# Shaping a nanobody against an HxlR family regulator

A proline in an exposed loop marks this site on the target, an HxlR family DNA-binding transcriptional regulator from Bacteroidota. The loop joins two strands and lies near helices bearing both charged and hydrophobic side chains. The binder was a nanobody, and both chains are numbered sequentially rather than by an antibody scheme.

Target sequence: MHLIHSEKCGVRRAMMLIGSKWKMVLIGCLKDGMQRYGELKRSIPDISEKMLIQELKDLVEAGLVEKTSYPEVPPRVEYRLTEKGQKAIPVWEMVERFGCDYL

Starting nanobody: EVQLVESGGGLVQTGGSLRLSCTASGSLSDVDVMGWYRQVPGTQYELVAGITDGDKIKYEDSVKGRFTISRDNAKNTLYLQMNSLKPEDTGMYYCAGLFEGQEETSWGQGTQVTVSS

Folding the sequences together gives this model.
């Protein structure tokens, strides 16, 4: 079936969005609610700051994560899964189970 | 860390105008949220006007219609146009922003605005 090996393949489309070392880890950090940048950094102590910034940008551009900026005292920024991003939680659970149980 | 420097404060009569400027050492394209804040000594800080990376603007109720926040990304500068100034607008005005990748807010040193009767 040519669809498995094309740009329309569901596995290929999913991996283009979440197929990095850190994107599924970040989805896991956000699965239970909003986080601030510093909270994400502390949850993944071995990610570089440069990589964390880029991975968050990619997830926001993909529509899986929403960044909300608040002009408050002091100003703050929050990250959370979008409705689309929440659809990736079952995928995260299966990836985590595979890693824990068989790797 | 991004550095912010305010200018444009001073002494002005009631009904007058001032324009505050805040120049950033980093690119305003990388700002998540910036704003102007003020403090009268012995009081808490309050938001005067804020702007987000999506250009959503928020004003304190007491300044709506009199103050205008704007930015010039080419000059890395945030502005506050302050018209119809009142004595209660007197205070230290701070530029502050949270830039991409920063955990902490960057604050300027402040510029004094004094509105006389």
């Amino acid at each position: 079936m040519h669809l498995i090996h094309s740009e329309k393949c569901g596995v290929r489309r999913a991996m283009m969005l979440i197929g990095s070392k850190w994107k599924m880890v970040l989805i896991g950090c956000l699965k239970d609610g909003m986080q601030r940048y510093g909270e994400l950094k502390r949850s993944i102590p071995d990610i570089s700051e440069k990589m964390l910034i880029q991975e968050l940008k990619d997830l926001v551009e993909a529509g899986l994560v929403e960044k909300t900026s608040y002009p408050e005292v002091p100003p703050r920024v929050e990250y959370r899964l979008t409705e689309k991003g929440q659809k990736a939680i079952p995928v995260w659970e299966m990836v985590e189970r595979f890693g824990c149980d068989y790797l | 860390e991004v550095q912010l420097v305010e200018s444009g404060g001073g002494l002005v009569q009631t009904g007058g105008s001032l324009r505050l400027s805040c120049t950033a050492s980093g690119s305003l394209s990388d700002v998540d949220v910036m704003g102007w804040y003020r403090q009268v000594p012995g009081t808490q800080y309050e938001l005067v006007a804020g702007i987000t990376d999506g250009d959503k603007i928020k004003y304190e109720d007491s300044v709506k219609g009199r103050f205008t926040i704007s930015r010039d990304n080419a000059k890395n500068t945030l502005y506050l146009q302050m018209n119809s100034l009142k004595p209660e607008d007197t205070g230290m005005y701070y530029c502050a922003g949270l830039f991409e990748g920063q955990e902490e807010t960057s604050w300027g040193q402040g510029t004094q605005v004094t509105v006389s009767s």

All structures and outcomes here were computed by comparing modelled interfaces, not measured. Each candidate was made from, and compared with, the best design so far.

## V33I + G97Y + L98I

These mutations were predicted to be tolerated, with no clear gain, and were not kept. In CDR1, I33 extended valine's contact with target P71 and P75 to S69, Y70, R76 and V77. In CDR3, I98 traded target R76 and V77 for P75, while position 97 still made no lasting contact. Binder D53 lost its salt bridge to target K67, so gains and losses may have cancelled.

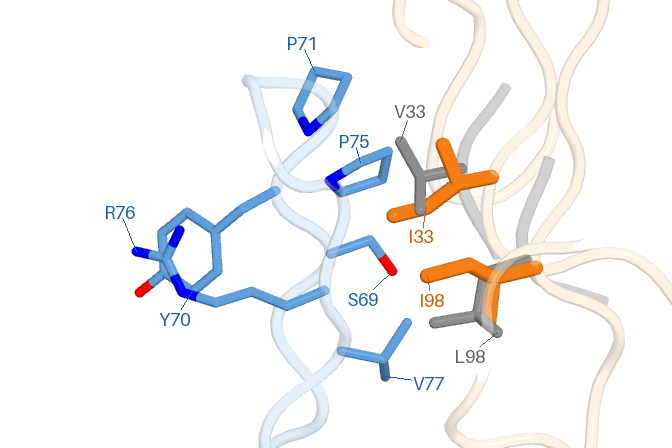
V33I and L98I beside target P71, P75, R76 and V77, with old side chains gray, new ones orange and target residues blue. Only one of the repeated predictions is pictured each time, with dashes for its possible hydrogen bonds; a bond that most other predictions lack is treated as absent in the text.

## G50I

G50I was predicted to be severely damaging. This CDR2 glycine had only grazed target P71, and with isoleucine the complex could not be modelled reliably. There may be no room for a branched side chain beneath the proline.

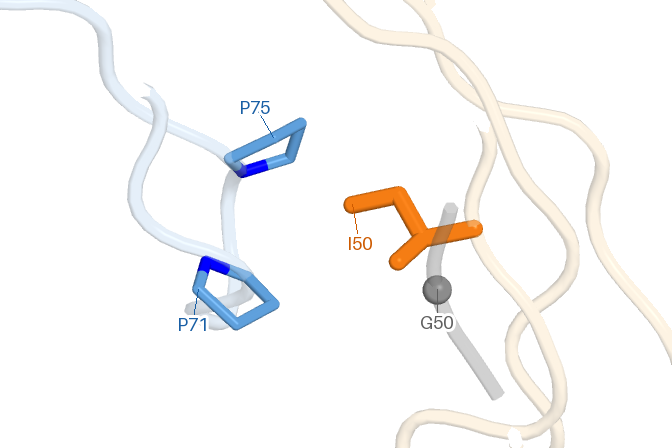
G50I with target P71 and P75.

## D32I

The predicted effect of D32I was strongly negative. In CDR1, aspartate had rested against target K67 and V77, with a salt bridge to K67 and a backbone hydrogen bond to S69. Isoleucine left the binding mode uncertain, perhaps because a bulky hydrocarbon suits this polar edge poorly.

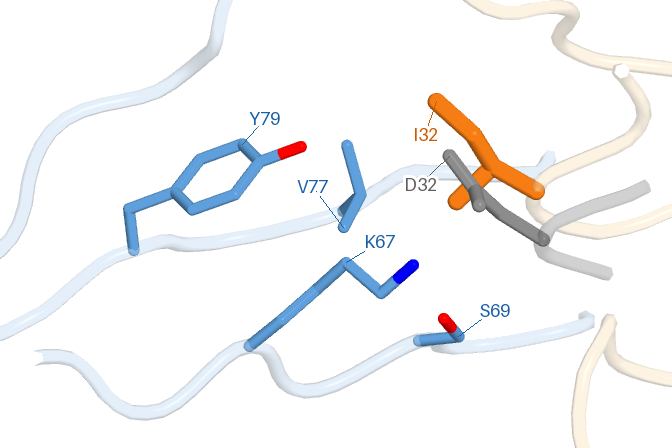
D32I near target K67, S69 and V77.

## D32Y + V33I + E103N

This candidate came out far behind in the prediction. It removed the acids that had paired with target K67 and R42, and no dependable complex emerged. The blame could not be assigned to one mutation.

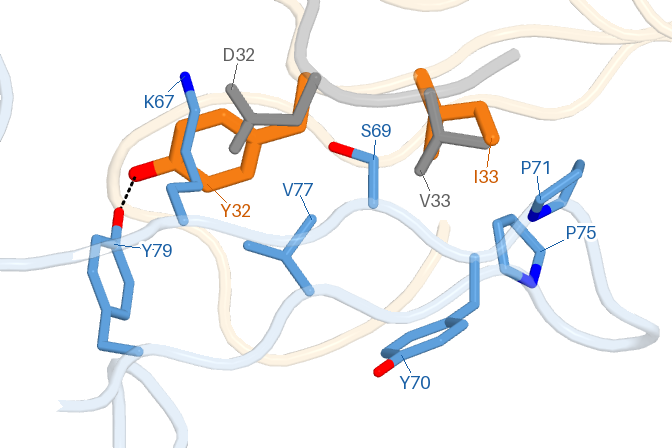
D32Y and V33I facing target K67, S69, P71 and P75.

## D32S

D32S was predicted to improve binding and became the best design so far. Serine replaced the salt bridge to target K67 with a hydrogen bond and retained the backbone bond to S69. A small polar group apparently sufficed, possibly because binder D53 already offered K67 a negative charge.

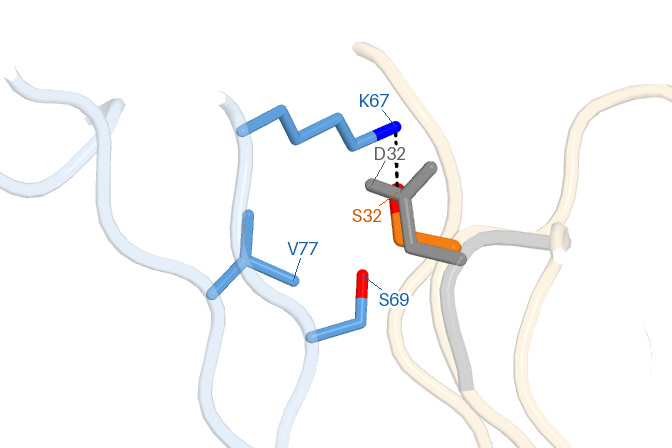
D32S alongside target K67, S69 and V77.

## V33Y + L98Y + G101L

This combination was expected to hurt badly. Binder V33 had lain against target S69, P71 and P75, L98 against R76 and V77, and G101 of CDR3 had brushed the helices. With all three enlarged, the nanobody found no convincing placement, which could reflect crowding.

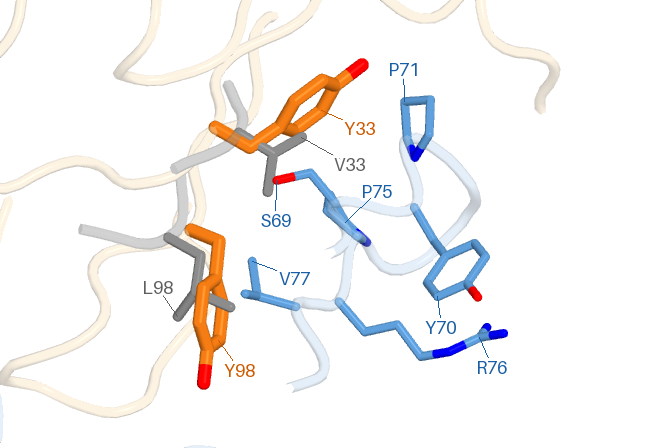
V33Y and L98Y by target P71, P75, R76 and V77.

## L98Y

Alone, L98Y was predicted to impair binding sharply. Leucine had covered target R76 and V77, whereas tyrosine gave no trustworthy arrangement to inspect. CDR3, as it then stood, may not have accommodated the ring.

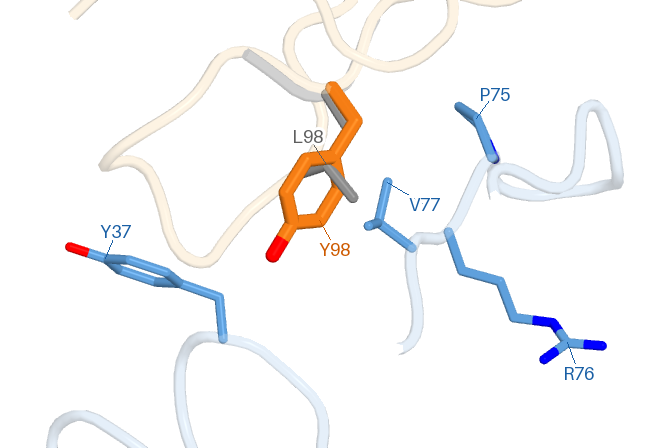
L98Y next to target P75, R76 and V77.

## V33W + E100Y + G101S

The predicted effect of this set was heavily negative. It put a large ring where valine had met the target's prolines and removed the salt bridge from CDR3's E100 to target K57. Either could have mattered, as could the serine, but the model was too uncertain to tell.

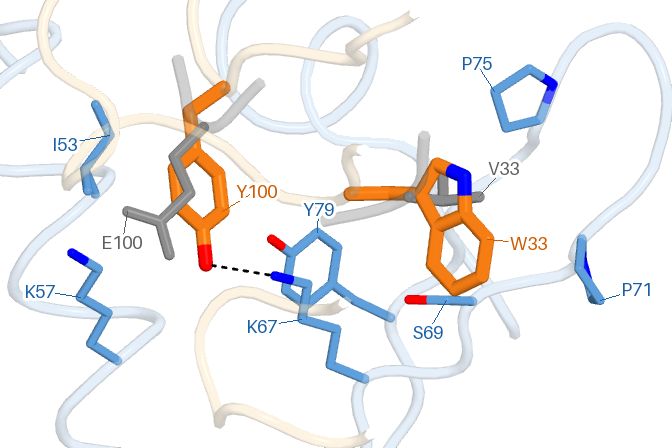
V33W and E100Y with target I53, K57, P71 and P75.

## I51L + G101L + T105I

These mutations were predicted to be very damaging. I51 in CDR2 had made no persistent target contact, G101 had made only glancing ones, and T105 in CDR3 had leaned on target P75. No reliable complex resulted, and the old contacts did not reveal why.

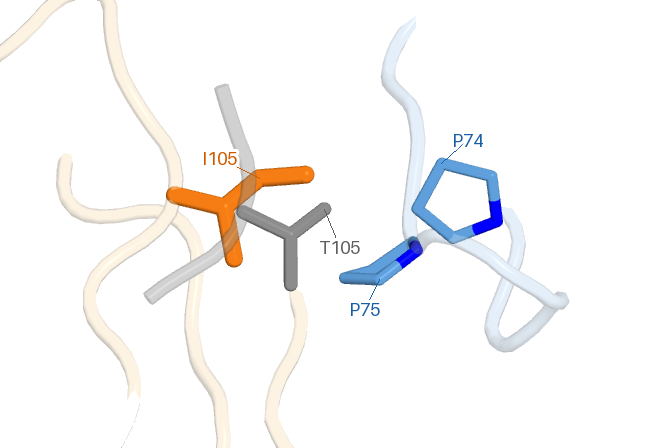
T105I beside target P74 and P75.

## S32Y

S32Y fell far behind in the prediction. Tyrosine lay against target K67 and V77 and hydrogen-bonded to Y79, but gave up serine's bonds to K67 and S69. Together with the isoleucine result, this suggested that position 32 needs to be compact and polar, even when a larger residue finds new contacts.

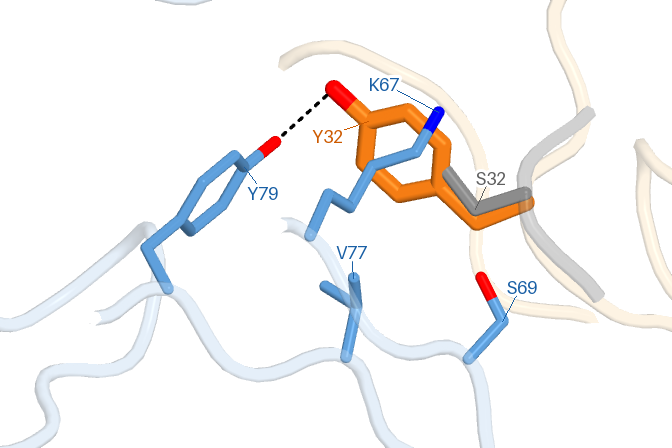
S32Y near target K67, S69, V77 and Y79.

## E103F

E103F was expected to hurt. Phenylalanine still touched target G38 but lost the CDR3 glutamate's salt bridge to R42. Beside this basic stretch of helix, charge probably counted for more than hydrophobic surface.

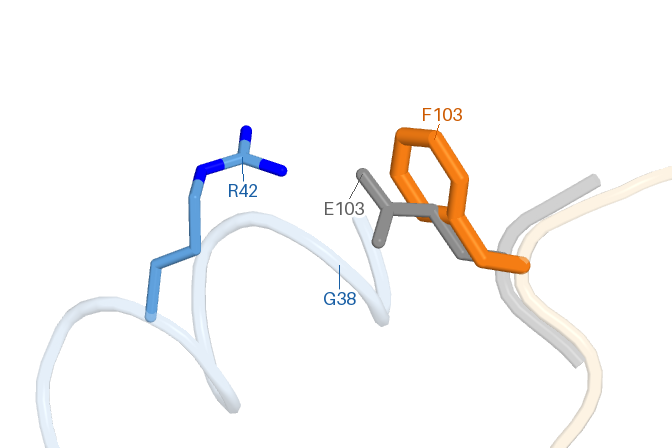
E103F with target G38 and R42.

## G101F

G101F was predicted to be advantageous and joined D32S in the best design so far. Where glycine had only skimmed target Y37, E49 and I53, phenylalanine settled against Y37, I53, L56 and K57. The ring likely covered a hydrophobic patch that had been left open. Binder E103 also gained a salt bridge to target K41, while E100 lost its bridge to K57.

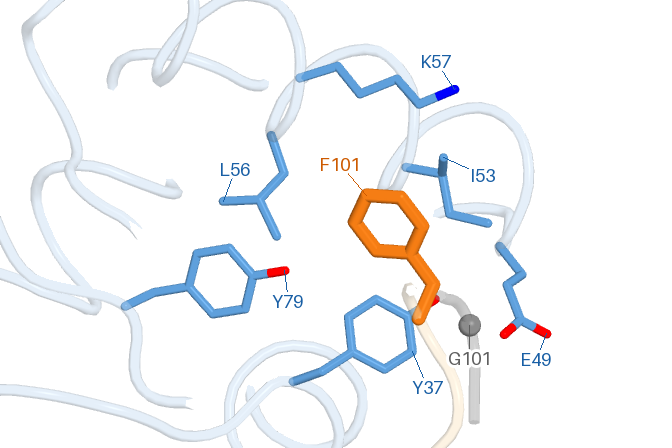
G101F among target Y37, I53, L56 and K57.

## V33L

V33L was predicted to impair binding greatly. Leucine kept target P71 and P75 but exchanged S69 for Y70, and binder D53 lost its hydrogen bond to S69. Isoleucine had been tolerated in one combination, so branching close to the backbone may fit best here, although these modest contact changes hardly explained so large a drop.

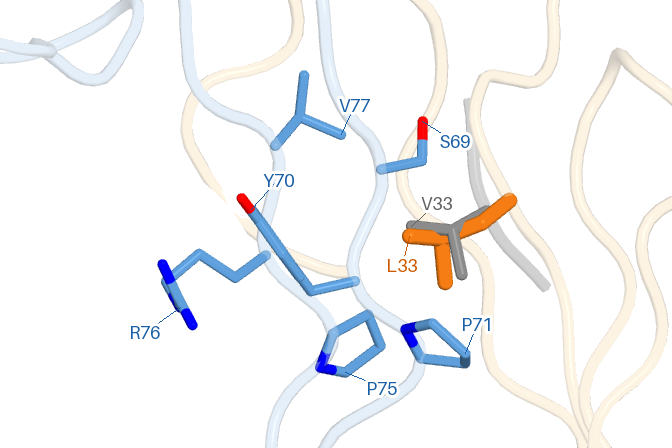
V33L against target S69, Y70, P71 and P75.

## F101I

The predicted effect of F101I was strongly negative. Isoleucine held on to target I53 but lost Y37, L56 and K57, and the return of binder E100's bridge to K57 did not compensate. The patch seemed to need a ring's reach and flat face as well as its hydrophobicity.

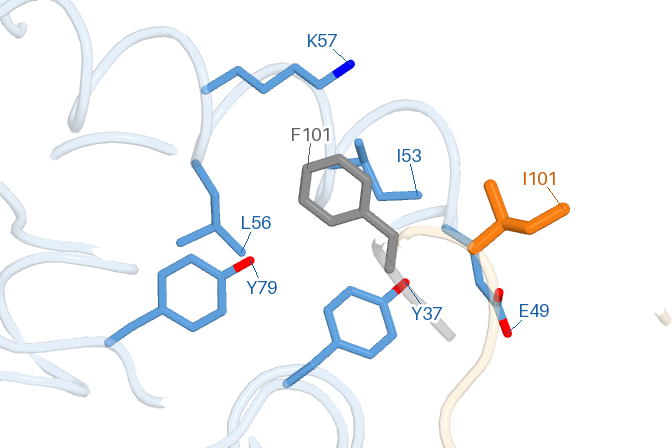
F101I with target Y37, I53, L56 and K57.

## L98Y + F99W + Q102E

This CDR3 trio came out ahead in the prediction, and all three mutations were carried forward. Y98 met target P75, R76 and V77, just as leucine had by this stage, while neither W99 nor E102 held a steady target contact.

The interface shifted around them. Binder V33 reached target Y70, binder K58 reached E72, and the nanobody's framework Y37 moved its hydrogen bond from the backbone of target E72 to that of P71. Binder S32 lost its bonds to K67 and S69.

Since L98Y alone had been damaging earlier, its effect probably depended on the neighbouring mutations or on F101. No single mutation could be credited.

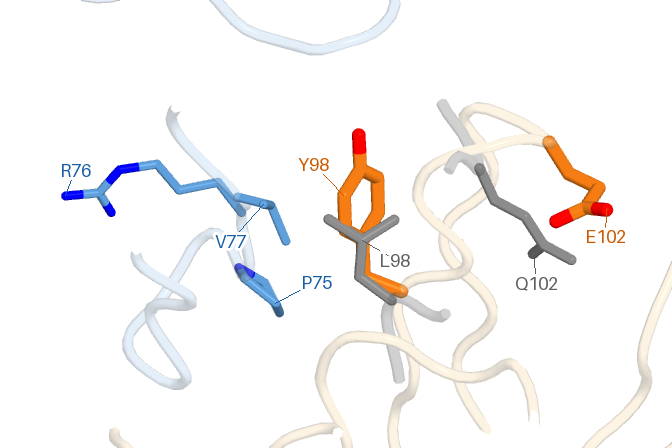
L98Y and Q102E, shown with target P75, R76 and V77.

## E100Y

E100Y was expected to hurt severely. The glutamate by now lay against target Y37, V77 and Y79, with a salt bridge to K67 and a hydrogen bond to Y79. Tyrosine left the docking unresolved, plausibly because it removed the charge and added bulk.

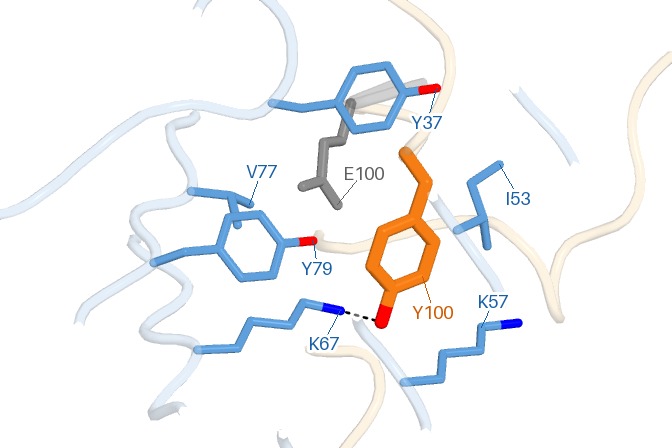
E100Y near target Y37, K67, V77 and Y79.

## Y98W

Y98W was predicted to be highly damaging. Tyrosine had fitted along target P75, R76 and V77, but tryptophan yielded no credible complex. Its double ring may have exceeded the space available even in the altered CDR3.

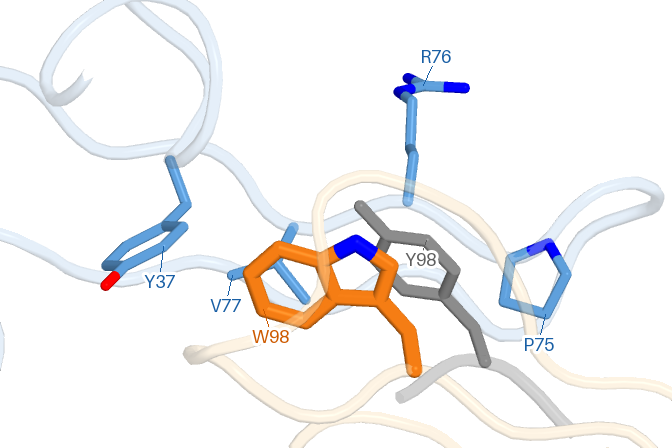
Y98W beside target P75, R76 and V77.

## The final design

The best design overall carried D32S + L98Y + F99W + G101F + Q102E. It came out far ahead of the start in the prediction, with a confidently modelled interface.

Final nanobody: EVQLVESGGGLVQTGGSLRLSCTASGSLSDVSVMGWYRQVPGTQYELVAGITDGDKIKYEDSVKGRFTISRDNAKNTLYLQMNSLKPEDTGMYYCAGYWEFEEETSWGQGTQVTVSS

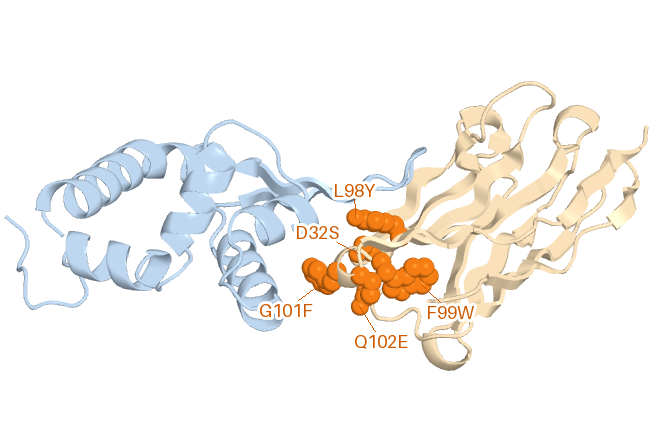
The whole final complex, with the target pale blue, the binder pale orange and side chains that differ from the start as orange spheres.

## What this target wants

The predictions favored a close fit around the target's P71 to P75 loop. Binder V33 and L47 supplied aliphatic contact, framework Y37 bonded to the loop's backbone, and K58 paired with target E72. Binder position 98 covered target P75, R76 and V77, with tyrosine favored only in the altered CDR3.

On the helical side, they favored an aromatic ring at binder 101, against target Y37 and I53. Acids matched the basic residues around it: binder E103 with target K41 and R42, and binder D53 and E100 with target K67. Binder position 32 did best small and polar, although its hydrogen bonds did not persist.

The predictions argued against bulk at binder 32 and 50, leucine at 33, tryptophan at 98, isoleucine in place of F101, and rings in place of the acids at 100 and 103.